Minibinder mutations against an ABC-type transport auxiliary lipoprotein

Target, an ABC-type transport auxiliary lipoprotein component domain-containing protein from Gammaproteobacteria: MKVAYLLLAVLLSGCASQTIEPSYYLLRSNEDLQSSELNPSKDFSMGNVVIASYMDQQGLLMETAEGKMRPARHNLWAEPVYEGVRNFLFVEIAQAKGEDLLPSRLSNSATVIDIRIDQLHGTRDGEAQLVAYWWLRRNGEVLSFYRFAESQALHAEGYAALVAAEETLLTQLAKKIAASLVDTDT

Starting 64-residue binder: DEELKVTVKDADGNELTMTVKKEKTKKGPKWSVVKAKTNIKDFEKNFDYIISVIEAVLKALDAQ

The predicted pose of the binder on its target:
């Protein structure tokens, strides 16, 4: 009977299942280090940042076929993606402008910047893609609006490389937003 | 780089003006928007329409 117990113990050992642990990702600005000593902007403030509804979920997004999106099951945003995008852009625009841009509810600035992210995902071609719009409001009126549509090749395979490429695109967007602020004096 | 000014007008008198430029990309030349303006009221309410006009213009330019 001792052999039967050993066979049963071996069978139970062989039934141990593997669990797949999720990986969690953050958008991290390279200039998200300590207390920037930027002066608050008197002319510009940050309004709303809105993301497309398909992005409002936890899995990192990849295009699997034309017009088909697949959220990753085991590679997830560590925080709501709209918060990560908003915070990343606030820091990067401030760094690119050289001024701290307060939320509009905390500022008397003449001009408010609103941002809409329409696409942020990986493509079938091994790239990240960002499509975004922003507009400048003064006294409730839109002065002008702008479009950003770019892709960035992934440095390597995998979701960490996807996030890094998305960070690169968001930095490029922030620089374009900051540059547009110079052009809007009338 | 050459910039073009494109104006689109609908039957309701809405106008959208965009400055576009042709950029070289890995996948060939592609038109991009530099800046846009519109007389459309309630910009945020009508944003999806405004985007659809921009995208239609870019698609038409890229098809040439």
């Amino acid at each position: 009977m001792k052999v039967a117990y050993l066979l049963l113990a071996v069978l139970l050992s062989g039934c141990a299942s593997q669990t797949i642990e999720p990986s969690y990702y953050l958008l991290r600005s390279n200039e998200d280090l300590q207390s920037s000593e930027l002066n608050p902007s008197k002319d510009f403030s940050m309004g709303n940042v809105v993301i497309a509804s398909y992005m409002d979920q936890q899995g990192l997004l990849m295009e699997t076929a034309e017009g088909k999106m697949r959220p990753a099951r085991h590679n997830l945003w560590a925080e709501p993606v709209y918060e990560g995008v908003r915070n990343f852009l606030f820091v990067e625009i401030a760094q690119a402008k050289g001024e701290d841009l307060l939320p509009s509810r905390l500022s008397n600035s003449a001009t408010v910047i609103d941002i809409r992210i329409d696409q942020l995902h990986g493509t079938r071609d091994g790239e990240a893609q960002l499509v975004a719009y922003w507009w400048l409001r003064r006294n409730g009126e839109v002065l002008s609006f702008y479009r950003f549509a770019e892709s960035q090749a992934l440095h390597a395979e995998g979701y960490a490389a996807l996030v890094a490429a998305e960070e690169t695109l968001l930095t490029q967007l922030a620089k374009k937003i900051a540059a547009s602020l110079v052009d809007t004096d009338t | 780089d050459e910039e073009l000014k494109v104006t689109v007008k609908d039957a309701d008198g809405n106008e959208l003006t965009m400055t576009v430029k042709k950029e070289k990309t890995k996948k060939g030349p592609k038109w991009s928007v530099v800046k846009a303006k519109t007389n459309i009221k309630d910009f945020e309410k009508n944003f999806d329409y405004i985007i659809s006009v921009i995208e239609a213009v870019l698609k038409a330019l890229d098809a040439q």

The site lay mostly on the target's strands, where aromatic Tyr133, Trp135, Phe145 and Tyr146 sat among charged residues such as Arg116, Glu127 and Arg147. The binder's third strand paired with the target backbone at Phe145, its helix covered the adjoining surface, and a loop reached toward target Asp125 and Glu127. All structures and binding effects here were computed, and none was measured. Each candidate was compared with the parent sequence, the best design up to that point. Residues numbered above 100 belong to the target.

Candidate 1 carried Leu16Ile + Val34Leu, and the modelled interface improved. On the binder's second strand, Ile16 met target Phe145 more lightly than leucine had, while position 34 on the third strand still only grazed Tyr146. These contacts did not explain the gain. Both mutations entered the parent sequence.

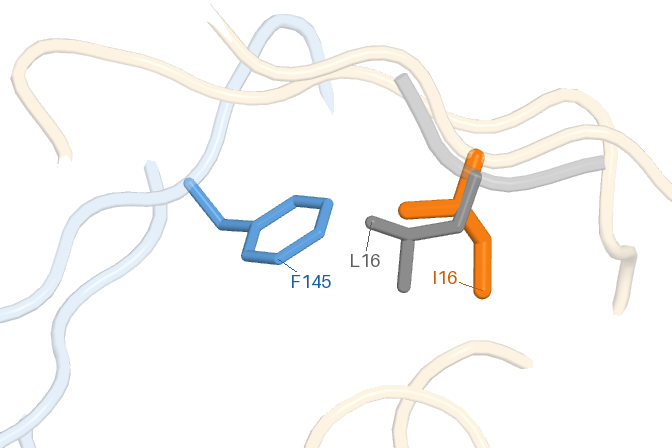
Leu16Ile beside target Phe145, with the old side chain in gray, the new one in orange and target residues in blue. These views use one predicted model apiece and draw its polar contacts as dashes; the text goes by what most predictions agree on, which may be fewer bonds.

Candidate 2, Lys22Leu + Lys35Gln + Ile54Thr, outperformed the parent sequence in silico. Gln35 stayed against target Ser144 and Tyr146, and its amide added a hydrogen bond to Tyr146, a plausible source of the gain. Thr54 in the helix loosened its contact with Phe145, and position 22 remained clear of the target. All three mutations were carried forward.

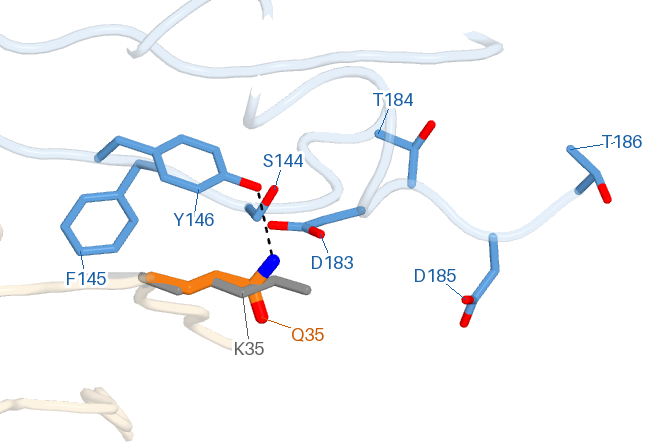
Lys35Gln with target Ser144, Phe145, Tyr146 and Asp183 to Thr186.

With Thr19Ile + Ala56Ser, computed binding was essentially unchanged. Neither the strand position nor the helix position held a lasting contact with the target, before or after. The parent sequence was kept.

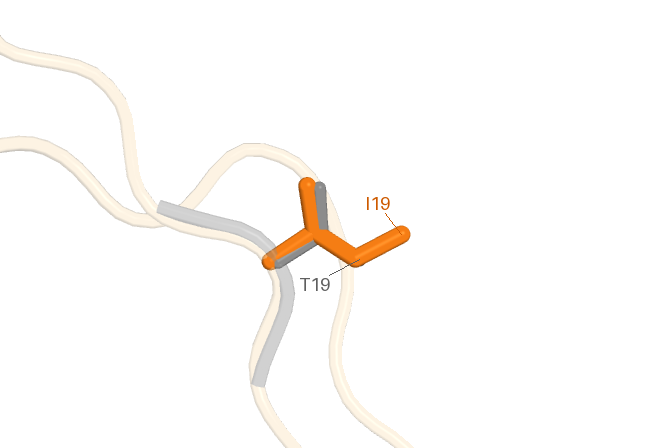
Thr19Ile, with no target residue near enough to be drawn.

Phe43Met + Leu58Ala was strongly disfavored by the calculation. Phe43 in the helix had rested against target Trp135, Val142 and Phe145, and methionine lost Trp135. Further along, alanine hardly reached Arg147, which Leu58 had covered. Gln35 also lost its hydrogen bond. Reduced nonpolar coverage at both ends of the helix probably outweighed the contacts gained elsewhere.

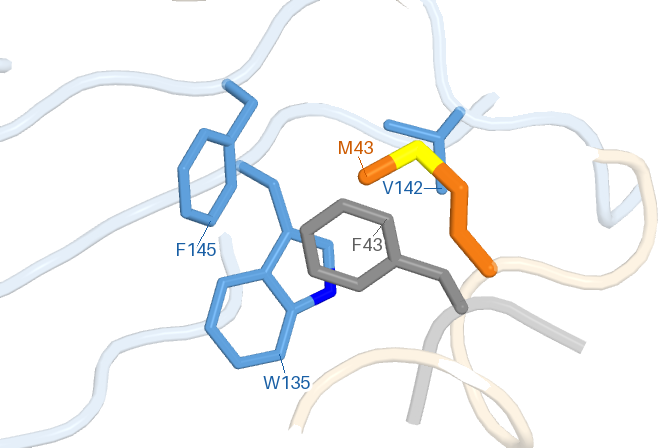
Phe43Met with target Trp135, Val142 and Phe145.

For Lys27His + Ala36Gly, the predicted effect was strongly negative, and the binder could not be placed reliably. Loop residue Lys27 had formed a salt bridge with target Glu127, which a mostly neutral histidine would struggle to replace. Ala36 had paired with the Phe145 backbone and touched that residue, whereas glycine lacks a side chain and tends to destabilize strands. Either loss could have been responsible.

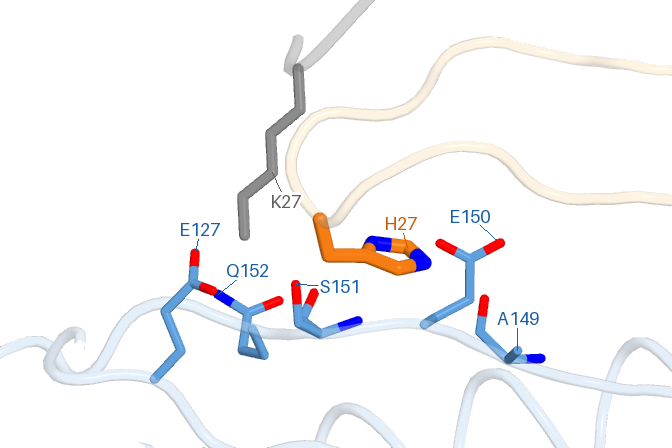
Lys27His, with the variant laid onto the earlier design's pose, near target Glu127 and Ala149 to Gln152.

Candidate 6 combined Leu34Tyr + Phe47Leu + Leu58Thr, and computed binding went down. Tyr34 gained a backbone hydrogen bond with target Arg147, and Thr58 still touched that arginine. In the helix, Leu47 kept Trp135 and reached Phe145 but gave up Arg116 and Tyr133. Binder Lys30 lost its hydrogen bond to the Ala149 backbone, and Val33 left Arg147, suggesting a less well seated strand.

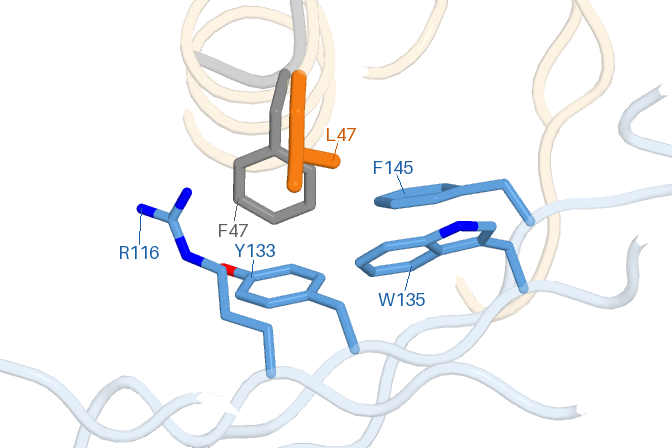
Phe47Leu with target Arg116, Tyr133, Trp135 and Phe145.

Ala36Tyr + Asp48Ser made the modelled interface deteriorate sharply. Tyr36 kept the backbone pairing and spread across target Tyr133, Phe145, Tyr146 and Arg147, but binder Lys30 and Gln35 lost their hydrogen bonds, perhaps because the ring crowded the strand. Ser48, short and uncharged, gave up the helix's salt bridge with Arg116.

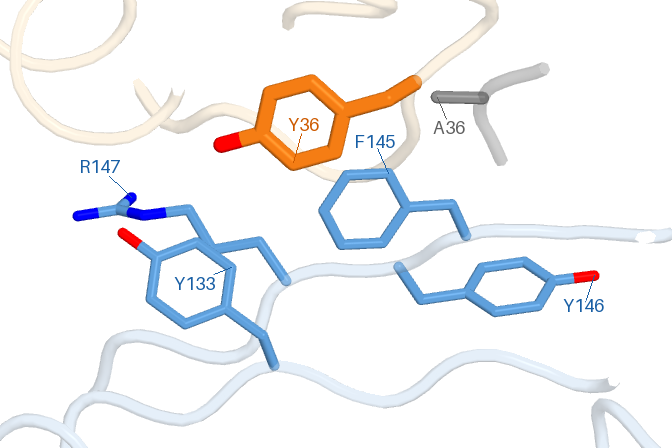
Ala36Tyr among target Tyr133, Phe145, Tyr146 and Arg147.

Candidate 8, Leu34Phe + Glu55Tyr, underperformed by a wide margin in silico. Phe34 only brushed target Tyr146, as leucine had. The carboxylate of helix residue Glu55 had both hydrogen bonded to Tyr133 and formed a salt bridge with Arg147, and tyrosine did neither. That was a likely cost, along with the lost contacts of binder Lys27, Lys30 and Val33.

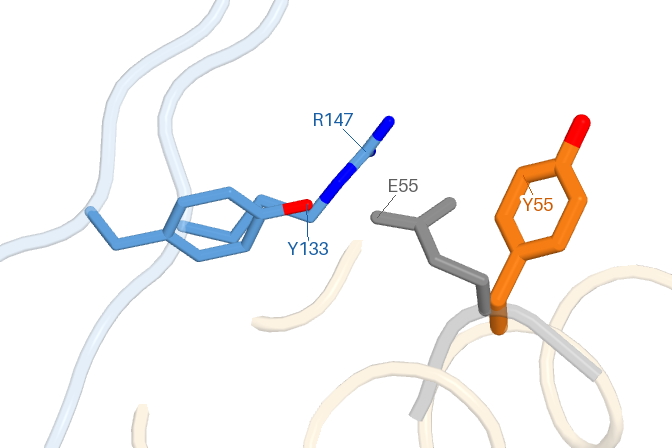
Glu55Tyr with target Tyr133 and Arg147.

The predicted effect of Lys37Ala + Glu55Ser was negative. Ala37 on the third strand lost lysine's contact with target Ser144 and only skimmed Leu143 and Phe145. Ser55 was barely within reach of Tyr133 and Arg147. Since neither a large nor a small neutral residue reproduced its bonds, glutamate's charge and length both appeared useful.

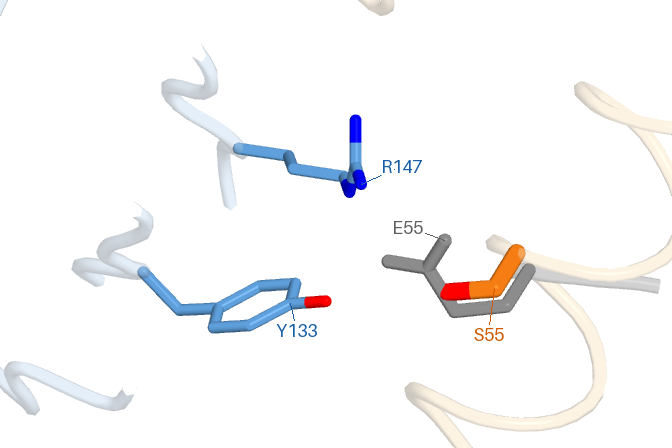
Glu55Ser with target Tyr133 and Arg147.

With Lys26Arg + Gln35Glu + Leu58Ser, computed binding fell steeply. Arg26 formed a salt bridge with target Glu127 while binder Lys27 lost its own, and Glu35 preserved glutamine's contacts. Ser58 no longer engaged Arg147, and binder Val33 and Lys30 lost their contacts too. Leucine's nonpolar surface may have been needed to cover the arginine's long side chain.

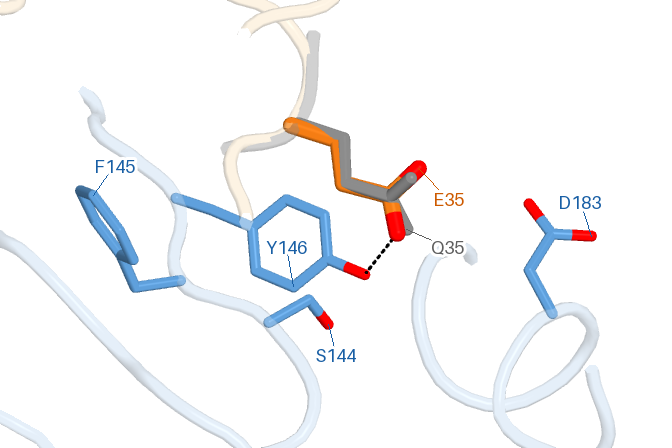
Gln35Glu with target Ser144, Phe145, Tyr146 and Asp183.

The calculation disfavored Ile16Met + Glu44Asp. Met16 touched target Phe145, as Ile16 did in the parent sequence. In the helix, Asp44 traded glutamate's contact with Trp135 and its proximity to the like-charged Asp114 for a salt bridge with Arg137. The charge pairing looked better, so the contacts gave no clear explanation.

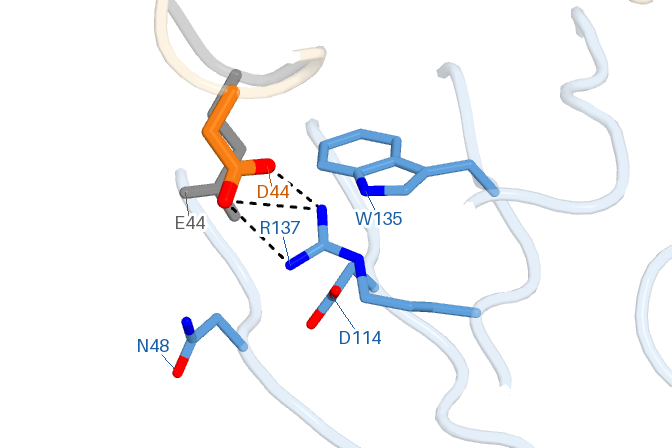
Glu44Asp with target Asn48, Asp114, Trp135 and Arg137.

Candidate 12, Phe47Leu + Ile51Leu, performed about as well as the parent sequence in silico. Leu47 kept target Arg116 and Trp135 but lost Tyr133. One helical turn away, Leu51 retained Tyr133 and added Arg116 and Phe145. Aliphatic side chains seemed able to share this surface, but the pair was not adopted.

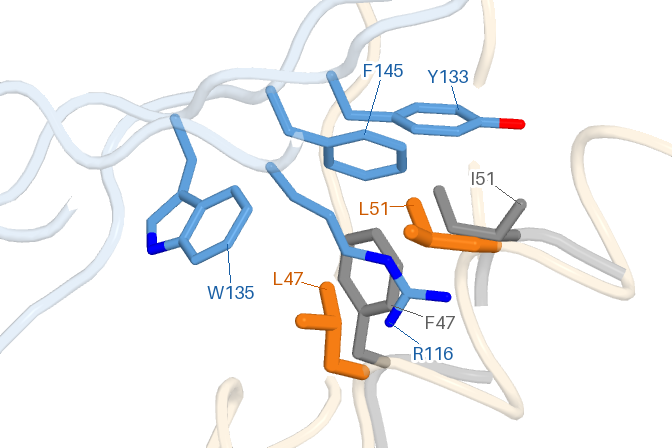
Phe47Leu + Ile51Leu with target Arg116, Tyr133, Trp135 and Phe145.

Lys27Glu + Phe43Lys had a large negative predicted effect, leaving no trustworthy model of the complex. Glu27 put a negative charge where lysine had paired with target Glu127. Lys43 put a positive one where phenylalanine had met nonpolar Trp135, Val142 and Phe145. Repulsion and charge burial were both plausible causes.

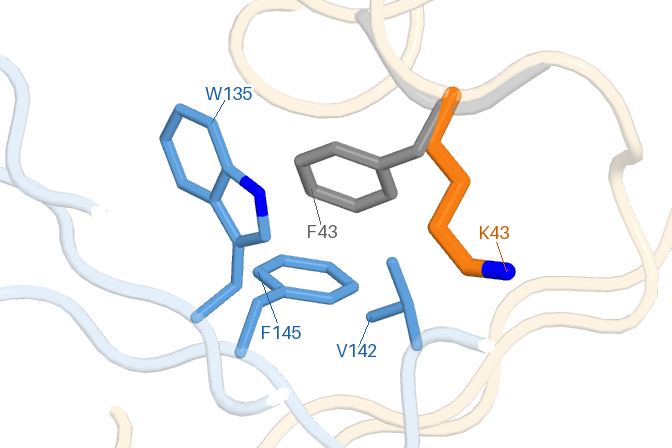
Phe43Lys, with the variant laid onto the earlier design's pose, by target Trp135, Val142 and Phe145.

Candidate 14, Phe47Glu + Leu58Arg, was heavily disfavored by the calculation, and its position on the target was uncertain. Despite nearby Arg116, glutamate was probably a poor match for the target Tyr133 and Trp135 rings that Phe47 had covered. Arg58 would have brought a like charge to Arg147, where leucine had lain.

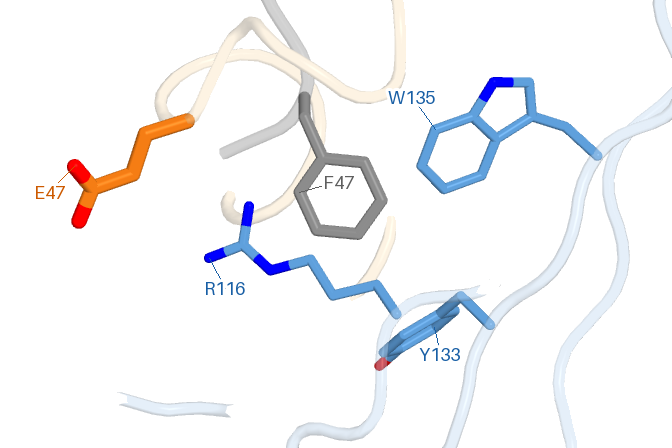
Phe47Glu, with the variant laid onto the earlier design's pose, by target Arg116, Tyr133 and Trp135.

Under Ala36Met + Lys37Thr, the modelled interface deteriorated greatly. Met36 kept the backbone pairing and reached the same target residues as Tyr36 had, and binder Gln35 again lost its hydrogen bond to Tyr146. Thr37 left Ser144 and only grazed Phe145. Extra bulk at position 36 seemed to add contacts at its neighbor's expense.

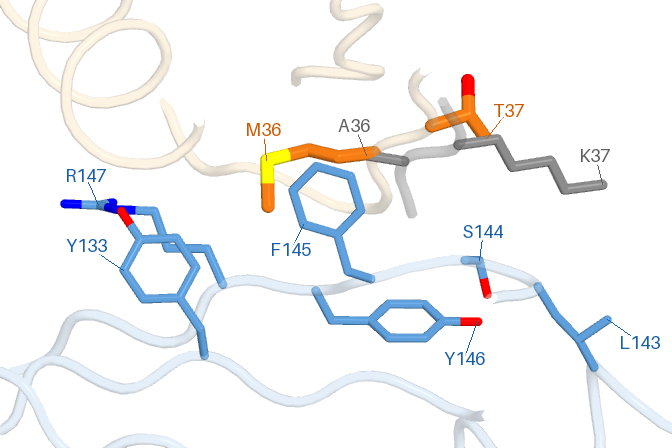
Ala36Met + Lys37Thr with target Tyr133 and Leu143 to Arg147.

Lys9Glu + Phe47Leu raised computed binding. Position 9, on the first strand, stayed away from the target. Leu47 held target Arg116 and Trp135 and released Tyr133, while binder Thr54 gained Tyr133 and Ile51 gained Arg116. Glu55 lost some nonpolar contact with Arg147. The helix may have settled better, but Phe47Leu had also appeared in a neutral and a poorer candidate, so it could not be credited alone. Both mutations joined the parent sequence.

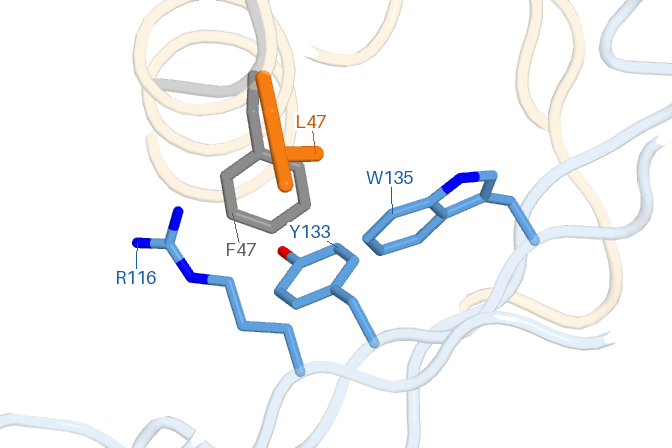
Phe47Leu with target Arg116, Tyr133 and Trp135.

Leu34Met + Ala36Lys + Lys37Ile underperformed the new parent sequence badly in silico. Met34 lay more fully against target Tyr146, but Lys36 lost the backbone pairing with Phe145 and only brushed Leu143, while Ile37 moved from Ser144 to Val142. Binder Gln35 took over the pairing and Ile16 left Phe145. The strand had apparently slipped in register, possibly because lysine did not fit alanine's space.

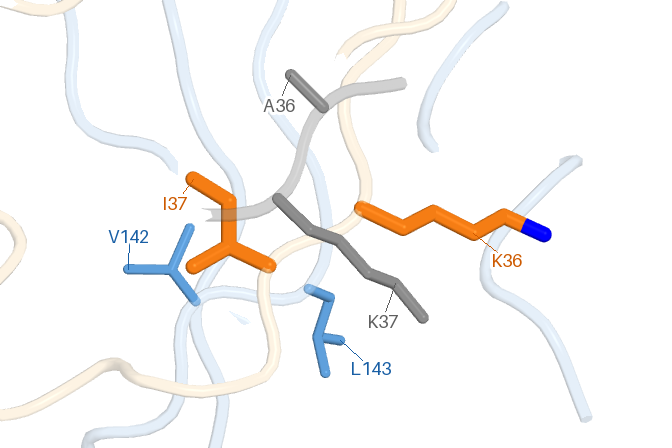
Lys37Ile + Ala36Lys, with the old binder laid onto the new pose, near target Val142 and Leu143.

The best design overall was candidate 16, carrying Lys9Glu + Leu16Ile + Lys22Leu + Val34Leu + Lys35Gln + Phe47Leu + Ile54Thr. It far outperformed the starting binder in silico, and its interface was predicted with confidence.

Final sequence: DEELKVTVEDADGNEITMTVKLEKTKKGPKWSVLQAKTNIKDFEKNLDYIISVTEAVLKALDAQ

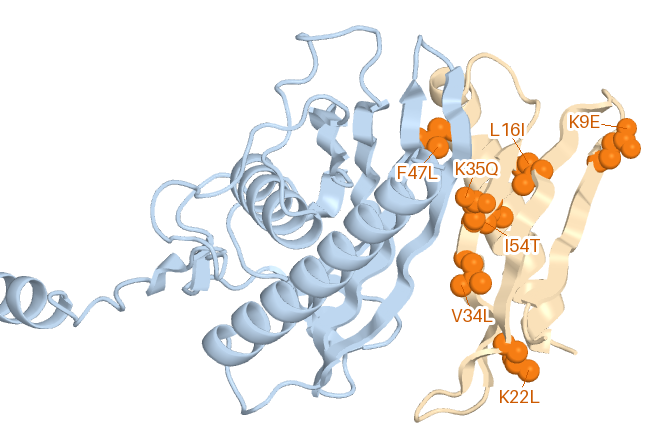
The whole final complex, with the target in pale blue, the binder in pale orange and side chains that differ from the start as orange spheres.

Mutations were always tested in groups, so preferences at single positions remained inferences. The predictions favored a binder strand paired with target Phe145 through a small alanine at position 36, flanked by Gln35 bonding to Tyr146 and Lys37 against Ser144. On the helix they favored nonpolar side chains: Phe43 over target Trp135, Val142 and Phe145, leucine or phenylalanine at 47, isoleucine or leucine at 51, and Leu58 against Arg147. They also favored complementary charges, with binder Asp48 at Arg116, Glu55 at Arg147 and Tyr133, and Lys27 at Asp125 and Glu127.

The changes to avoid, going by the same predictions, were glycine or bulk at binder position 36, charge at 43 or 47, a smaller or charged residue at 58, and loss of the salt bridges at 27, 48 and 55.